# Ranking minibinder variants against a UBP-type domain

The target is a UBP-type domain-containing protein from the Terrabacteria group.

Target sequence: MTVRTDPHLALVRPVTPRAPGCEECLATRSPWVHLRLCLTCGHVGCCDSSPNRHARRHAAADGHPIVASLEPGEDWRWCFVHEAFV

Starting minibinder sequence: KYKVKLEPHRPHYTNAYFAVFEIIEIENGKERPYPYQVAKEVKSEKALKKFEKIAGKKEKELNNIIKNIEDIKEVKKIVEKKAEEIVKEIQ

Modelled complex:
Amino acid sequence: MTVRTDPHLALVRPVTPRAPGCEECLATRSPWVHLRLCLTCGHVGCCDSSPNRHARRHAAADGHPIVASLEPGEDWRWCFVHEAFV
Amino acid sequence: KYKVKLEPHRPHYTNAYFAVFEIIEIENGKERPYPYQVAKEVKSEKALKKFEKIAGKKEKELNNIIKNIEDIKEVKKIVEKKAEEIVKEIQ
């Protein structure tokens, strides 16, 4: 796997998860599969395999394309704009 | 190089049940879950238990199909198609 240099990494900040699950799914009692952490603001959203894909929606709406996985044992970062590990 | 792991998933705060097909990248002997997985909602806990029973066998079959495929887009297509077939079978 190639980790890419990505200009969006300039948007990464020290963050903590804002919620114990997908924020939007919790509000509507909707299910998710896996969770992503927005590395710009701490938003917690559901992954692209989830019915609602809130992490992708947040990335587009707020201009925060860099996420980390919140799943145990996963240590990757992903850019939604470039669709690549960063 | 890729492999697939089949996992049942039960979000505790809802009555939803998912059959999850996790795509894992293998590079230099290291495994990293690819951030795209295939998840199919199943109708019931009974269907999910059927998935659990057959997961090992279907996992081996699917991994044999994809073992020499280098293109993640092709792997994703194959996994999606197989996931639809399996979910039909268990429901």

All structures and binding outcomes here are computed predictions, not measurements.

## Round 1

The starting design, the first reference, receives E to I at position 27 and R to L at position 32. Binder E27 touches target M1 and hydrogen-bonds to its backbone, while R32 lies against target M1, W76 and F85. How does this variant bind compared with the reference?

It is predicted to bind more weakly. No reliable pose emerges, and neither replacement can be blamed alone.

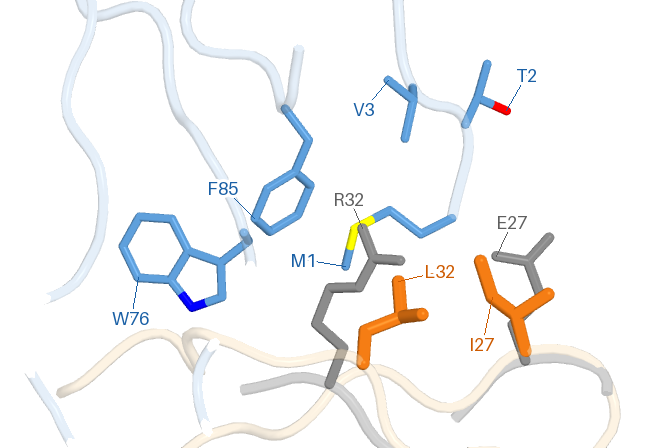
E to I at position 27 and R to L at position 32, overlaid on the earlier pose, with old side chains gray, new ones orange, and target residues including M1, W76 and F85 blue. In every panel, a dashed line is a polar contact in that particular model; the text counts only contacts that most of the models share.

## Round 2

Binder F18 rests against target P31, V33 and P51. Is the variant with F to Y at position 18 predicted to bind more strongly?

No, it appears to bind more weakly. Its placement is uncertain, but this nonpolar patch may accommodate an added hydroxyl poorly.

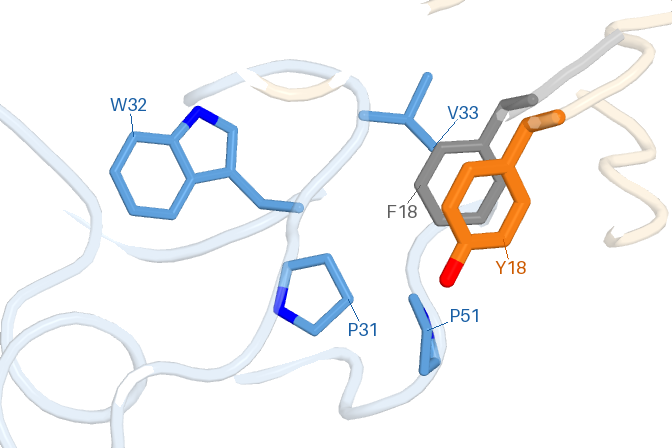
F to Y at position 18, with target P31, W32, V33 and P51.

## Round 3

This round combines F to E at position 18 with Q to E at position 37. Binder F18 covers target P31, V33 and P51, while Q37 hydrogen-bonds to target H34 and, through its backbone, S49. What happens to affinity?

Predicted affinity falls, and no dependable pose is found. Burying a charge on a nonpolar patch is a plausible cost, though the replacements are not separated.

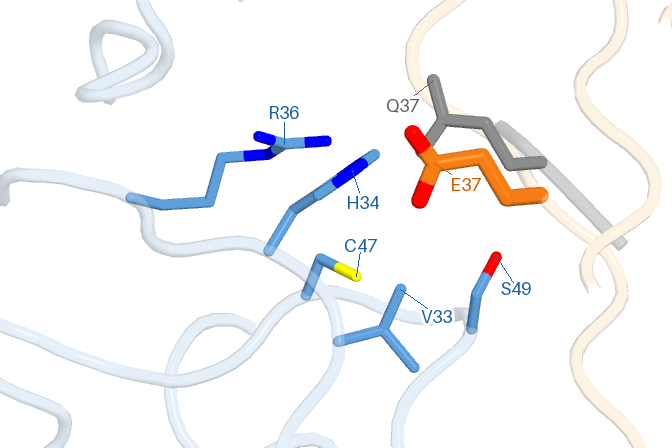
Q to E at position 37, with target H34, R36 and S49.

## Round 4

Binder P11, in the first strand, only grazes target P31 and W32. Should P to Q at position 11 be considered a gain-of-binding replacement?

Yes, it gains predicted binding, and the variant becomes the reference. Q11 settles against target P31 and W32, and binder T14 gains contact with target S30. Glutamine reaches farther than proline and restores a backbone NH, either of which may suit this strand.

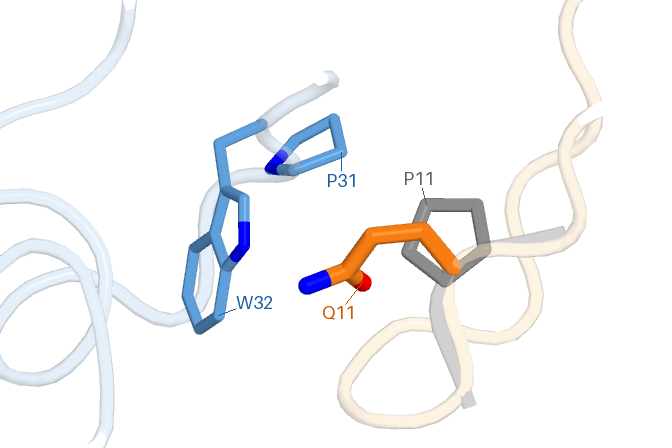
P to Q at position 11, with target P31 and W32.

## Round 5

In the reference, binder R32 touches target F85, while Y36 contacts target D48 and W78 and hydrogen-bonds to R56. Do R to Y at position 32 and Y to M at position 36 damage the interface?

No, predicted binding holds about level, and the reference stays. Y32 meets target M1, while M36 only brushes target D48, S49 and R56. These thinner contacts do not explain the tie.

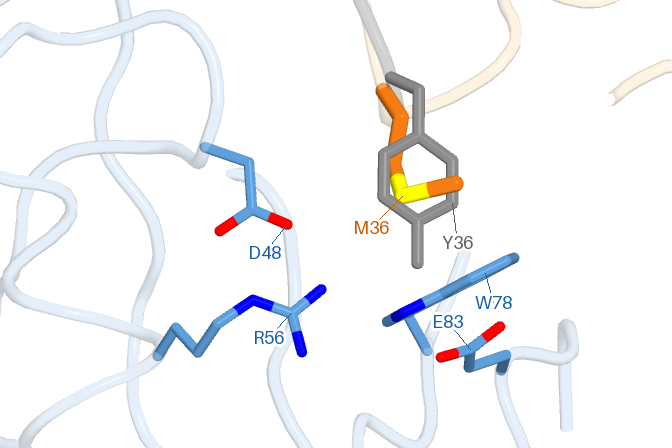
Y to M at position 36, with target D48, R56, W78 and E83.

## Round 6

The replacements are F to V at position 18 and Q to H at position 37. Binder F18 sits on target P31, V33 and P51, and Q37 hydrogen-bonds to target H34 and S49. How does binding compare with the reference?

It is predicted to be far weaker, with no trustworthy pose. Valine may be too small to cover the patch, although the histidine could also contribute.

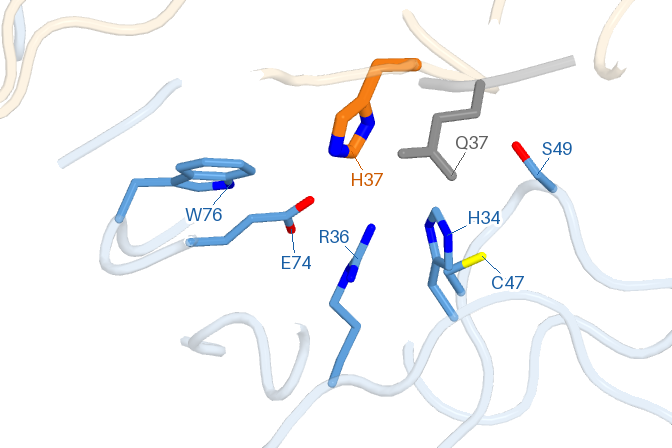
Q to H at position 37, with target H34, R36 and S49.

## Round 7

Binder H9 touches target V33 and hydrogen-bonds to its backbone, while V20 scarcely reaches that residue. Is the variant with H to N at position 9 and V to E at position 20 predicted to bind more strongly?

No, it appears weaker. N9 only skims target V33 and H34, and binder Y13 loses target L26. New hydrogen bonds, from E20 to target H34 and E27 to target T2, apparently cannot offset looser packing or the cost of a charge near V33.

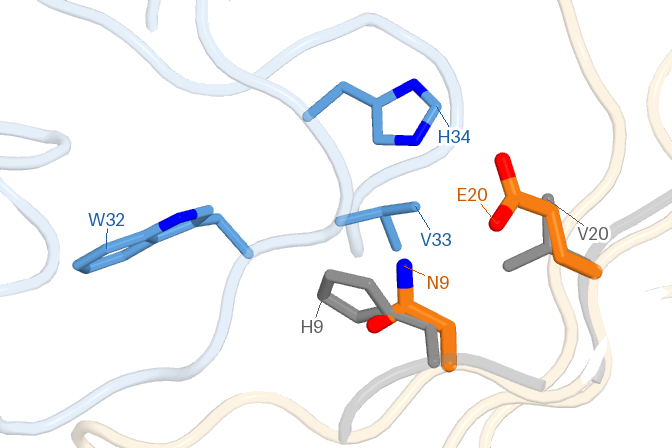
H to N at position 9 and V to E at position 20, with target W32, V33 and H34.

## Round 8

Binder P35, in a loop, nestles against target W76, W78 and F85. What does P to I at position 35 do to affinity?

It lowers predicted affinity, leaving the binding pose unresolved. Proline probably both shapes the loop and fits these aromatic rings in a way that branched isoleucine cannot.

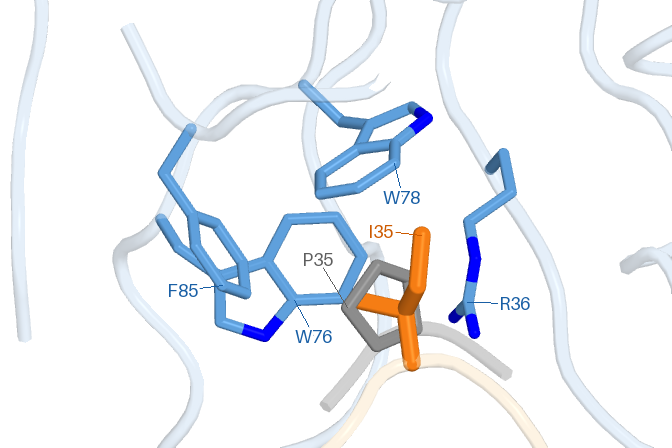
P to I at position 35, with target W76, W78 and F85.

## Round 9

Binder R32, in the third strand, leans on target F85. Should R to L at position 32, by itself, be considered a gain-of-binding replacement?

No, it causes a large predicted loss. Without a reliable pose the reason is uncertain, but leucine lacks arginine's reach and the flat, charged end that suits aromatic neighbors.

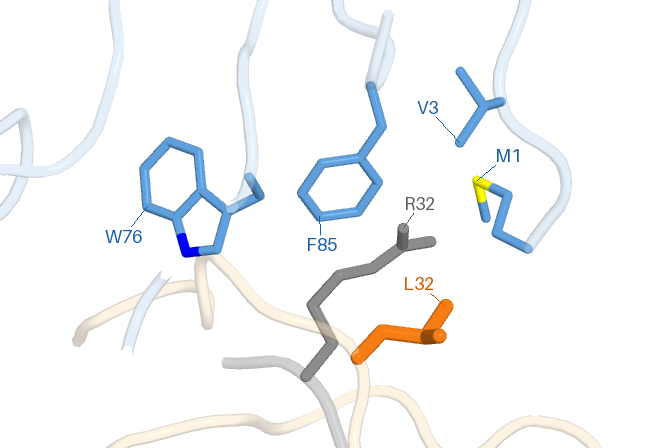
R to L at position 32, overlaid on the earlier pose, with target M1, V3, W76 and F85.

## Round 10

Binder Y34 touches target F85, and Q37, in the same loop, hydrogen-bonds to target H34 and S49. Do Y to H at position 34 and Q to S at position 37 damage the interface?

No, predicted binding benefits greatly, and both replacements enter the reference. Binder H34 contacts target W78 and F85, while S37 keeps only the backbone hydrogen bond to target S49. Binder E25 now reaches target F85, and target E83 gains a hydrogen bond from binder Y36 and a salt bridge from binder K73. The smaller side chains may together let the loop seat better.

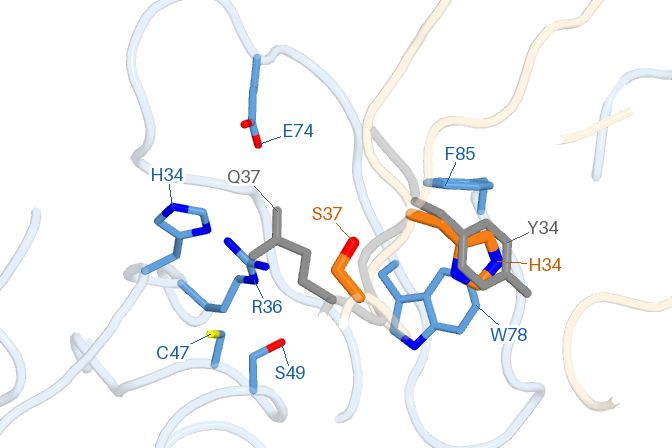
Y to H at position 34 and Q to S at position 37, with target H34, S49, W78 and F85.

## Round 11

Binder T14 lies against target S30 and P31, while Y36 touches target W78 and hydrogen-bonds to E83. With T to V at position 14 and Y to K at position 36, how does binding compare with the reference?

It is predicted to be far tighter, making this variant the reference. V14 contacts target R29 and P31, and K36 forms a salt bridge with target E83. Binder K73 gives up its own bridge, and E25 leaves target F85. Binder H9 and Q11 gain hydrogen bonds to the backbone of target W32, and Y13 to that of target S30. Nonpolar packing and charge pairing may both help.

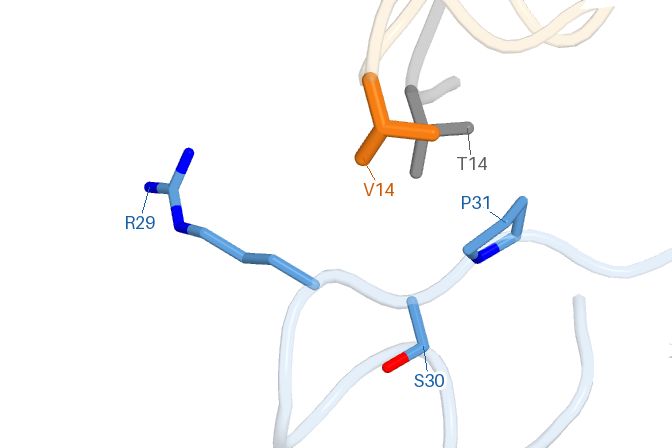
T to V at position 14, with target R29, S30 and P31.

## Round 12

Binder E25 touches target M1, while R32 contacts target M1, W76 and F85 and hydrogen-bonds to the T2 backbone. Is the variant with E to I at position 25 and R to M at position 32 predicted to bind more strongly?

No, it appears far weaker. I25 adds target F85 and M32 retains arginine's packing partners, but the hydrogen bond from position 32 disappears. Binder E27 also stops packing against target T2, and K30 against M1. Nonpolar contact alone seems a poor substitute here.

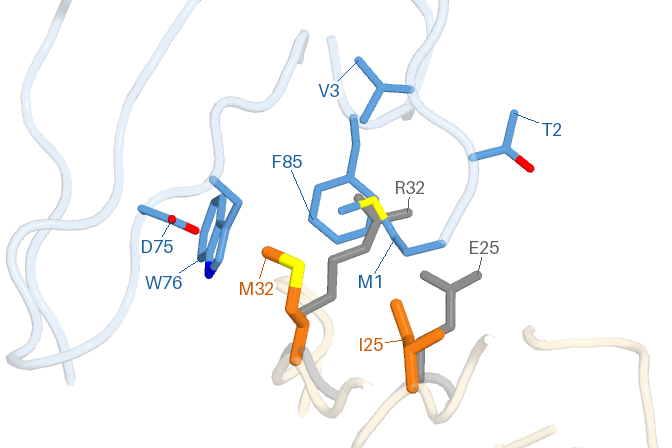
E to I at position 25 and R to M at position 32, with target M1, T2, W76 and F85.

## Round 13

Binder R32 spans target M1, T2, W76 and F85, and the S37 backbone hydrogen-bonds to target S49. What do R to V at position 32 and S to A at position 37 do to affinity?

They lower predicted affinity sharply. A37 preserves the backbone bond, but V32 reaches only target M1 and W76. Binder E27 loses contacts with target T2, and K36 sits near the like charge of target R56. Losing arginine is the likelier cause, though it is not isolated here.

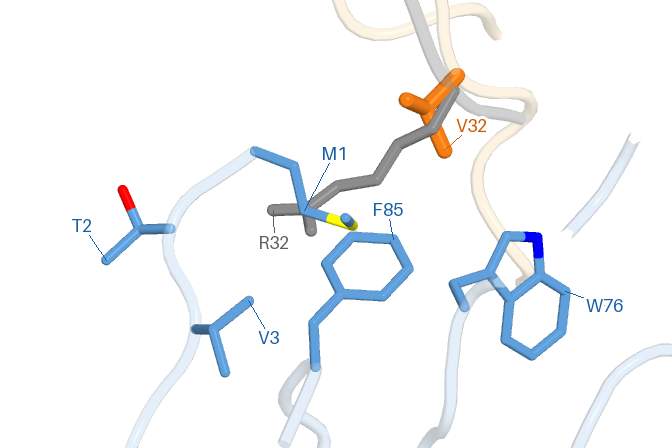
R to V at position 32, with target M1, T2, W76 and F85.

## Round 14

Binder Q11 rests on target P31 and W32 and hydrogen-bonds to the W32 backbone. Should Q to N at position 11 be considered a gain-of-binding replacement?

No, the predicted loss is large. N11 keeps its contacts with target W32 but misses P31. Binder H9 and Y13 lose hydrogen bonds to target W32 and S30, respectively. Shortening the side chain by a methylene seems to loosen this whole stretch.

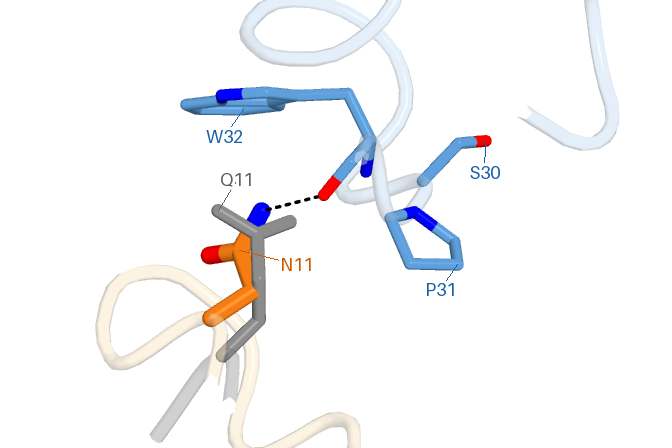
Q to N at position 11, with target S30, P31 and W32.

## Round 15

Binder H9 contacts target V33 and hydrogen-bonds to the backbone of target W32 and V33. Does H to M at position 9 damage the interface?

No, binding is predicted to hold, and the reference is kept. M9 lies against target V33 without those bonds, and binder Y13 picks up target R29. Nonpolar packing may compensate for the lost polar contacts.

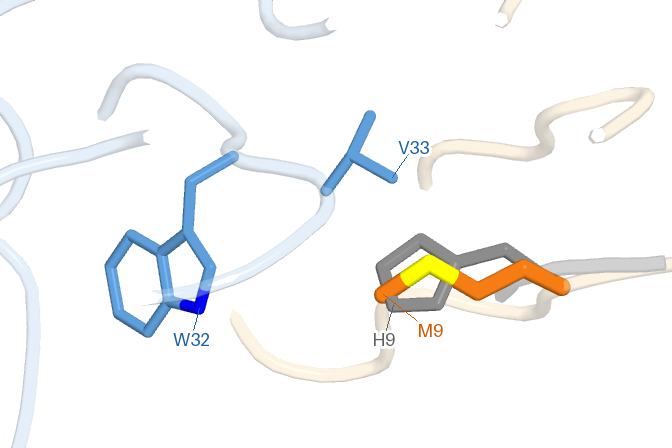
H to M at position 9, with target W32 and V33.

## Round 16

Binder E27 touches target M1 and T2 and hydrogen-bonds to the latter, while A39 fits against target V33 and S49. With E to W at position 27 and A to Q at position 39, how does binding compare with the reference?

It is predicted to be far weaker. W27 finds no lasting contact, and binder E25, K30 and R32 all lose target M1. Q39 hydrogen-bonds to the backbone of target S49 but leaves V33. Releasing the target's N-terminus, crowding at position 39, or both could be responsible.

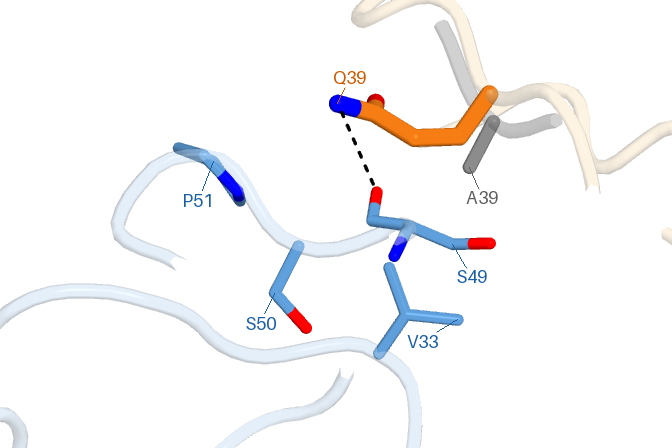
A to Q at position 39, with target V33, S49, S50 and P51.

## Round 17

Binder E25, in the second strand, touches target M1. Is the variant with E to W at position 25 predicted to bind more strongly?

No, it appears to bind more weakly. W25 spreads over target M1, T2, V3 and F85 and hydrogen-bonds to the M1 backbone. However, binder E27 loses its contact with M1 and its hydrogen bonds to T2, so the large ring may displace more useful interactions than it adds.

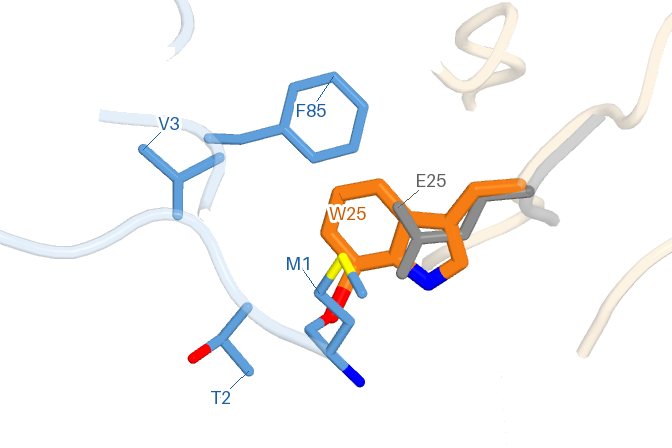
E to W at position 25, with target M1, T2, V3 and F85.

## Round 18

Binder Y13 lies on target W32 and hydrogen-bonds to the S30 backbone, while K36 forms a salt bridge with target E83. What do Y to M at position 13 and K to Q at position 36 do to affinity?

They lower predicted affinity greatly. M13 makes no stable contact, and neutral Q36 hardly reaches target E83. Either loss could account for the drop.

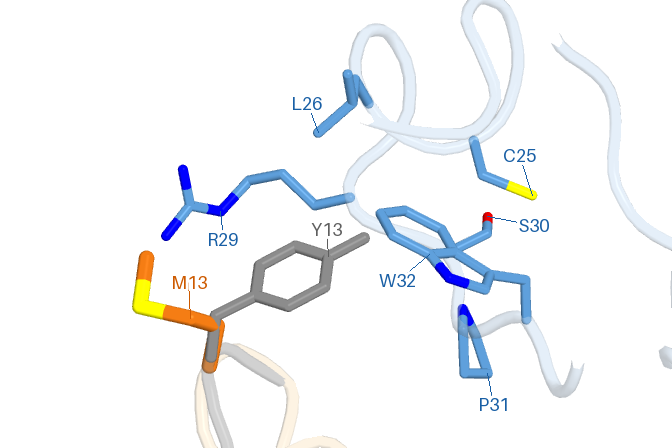
Y to M at position 13, with target R29, S30, P31 and W32.

## What this target wants from a binder

The best design comes from round 11 and is predicted to bind far better than the start. It carries P to Q at position 11, T to V at position 14, Y to H at position 34, Y to K at position 36 and Q to S at position 37.

Final sequence: KYKVKLEPHRQHYVNAYFAVFEIIEIENGKERPHPKSVAKEVKSEKALKKFEKIAGKKEKELNNIIKNIEDIKEVKKIVEKKAEEIVKEIQ

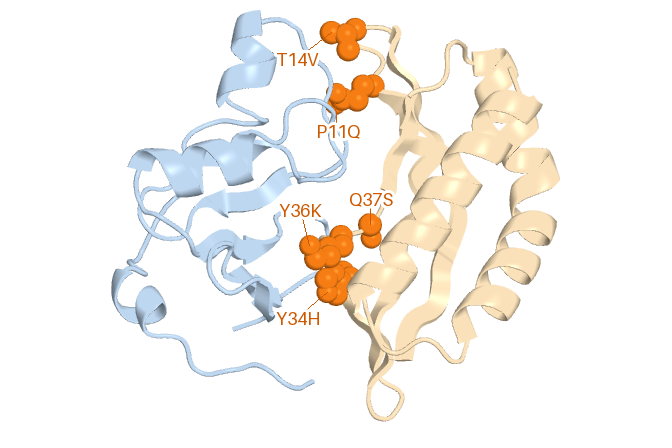
The whole final complex, with the target pale blue, the binder pale orange and side chains that differ from the start as orange spheres.

Along target R29 to V33, the predictions favor close packing combined with hydrogen bonds to the target backbone. Binder position 11 needs glutamine's reach, and position 18 favors phenylalanine against target P31, V33 and P51. Binder Y13, V14 and the small A16 and A39 complete this surface, while position 9 accepts histidine or methionine.

At target W76, W78 and F85, the predictions favor binder P35 and R32, alongside the jointly introduced H34 and S37. A positive side chain at position 36 pairs with target E83, and binder E25, E27, K30 and R32 hold the target's N-terminus.

The predictions disfavor proline or asparagine at binder position 11, tyrosine at 18, tryptophan at 25 and isoleucine at 35. Every variant with an aliphatic side chain at 32 fares worse, whereas tyrosine there is tolerated in a paired replacement. Extra nonpolar contact is best avoided where it disturbs the hydrogen bonds to target T2.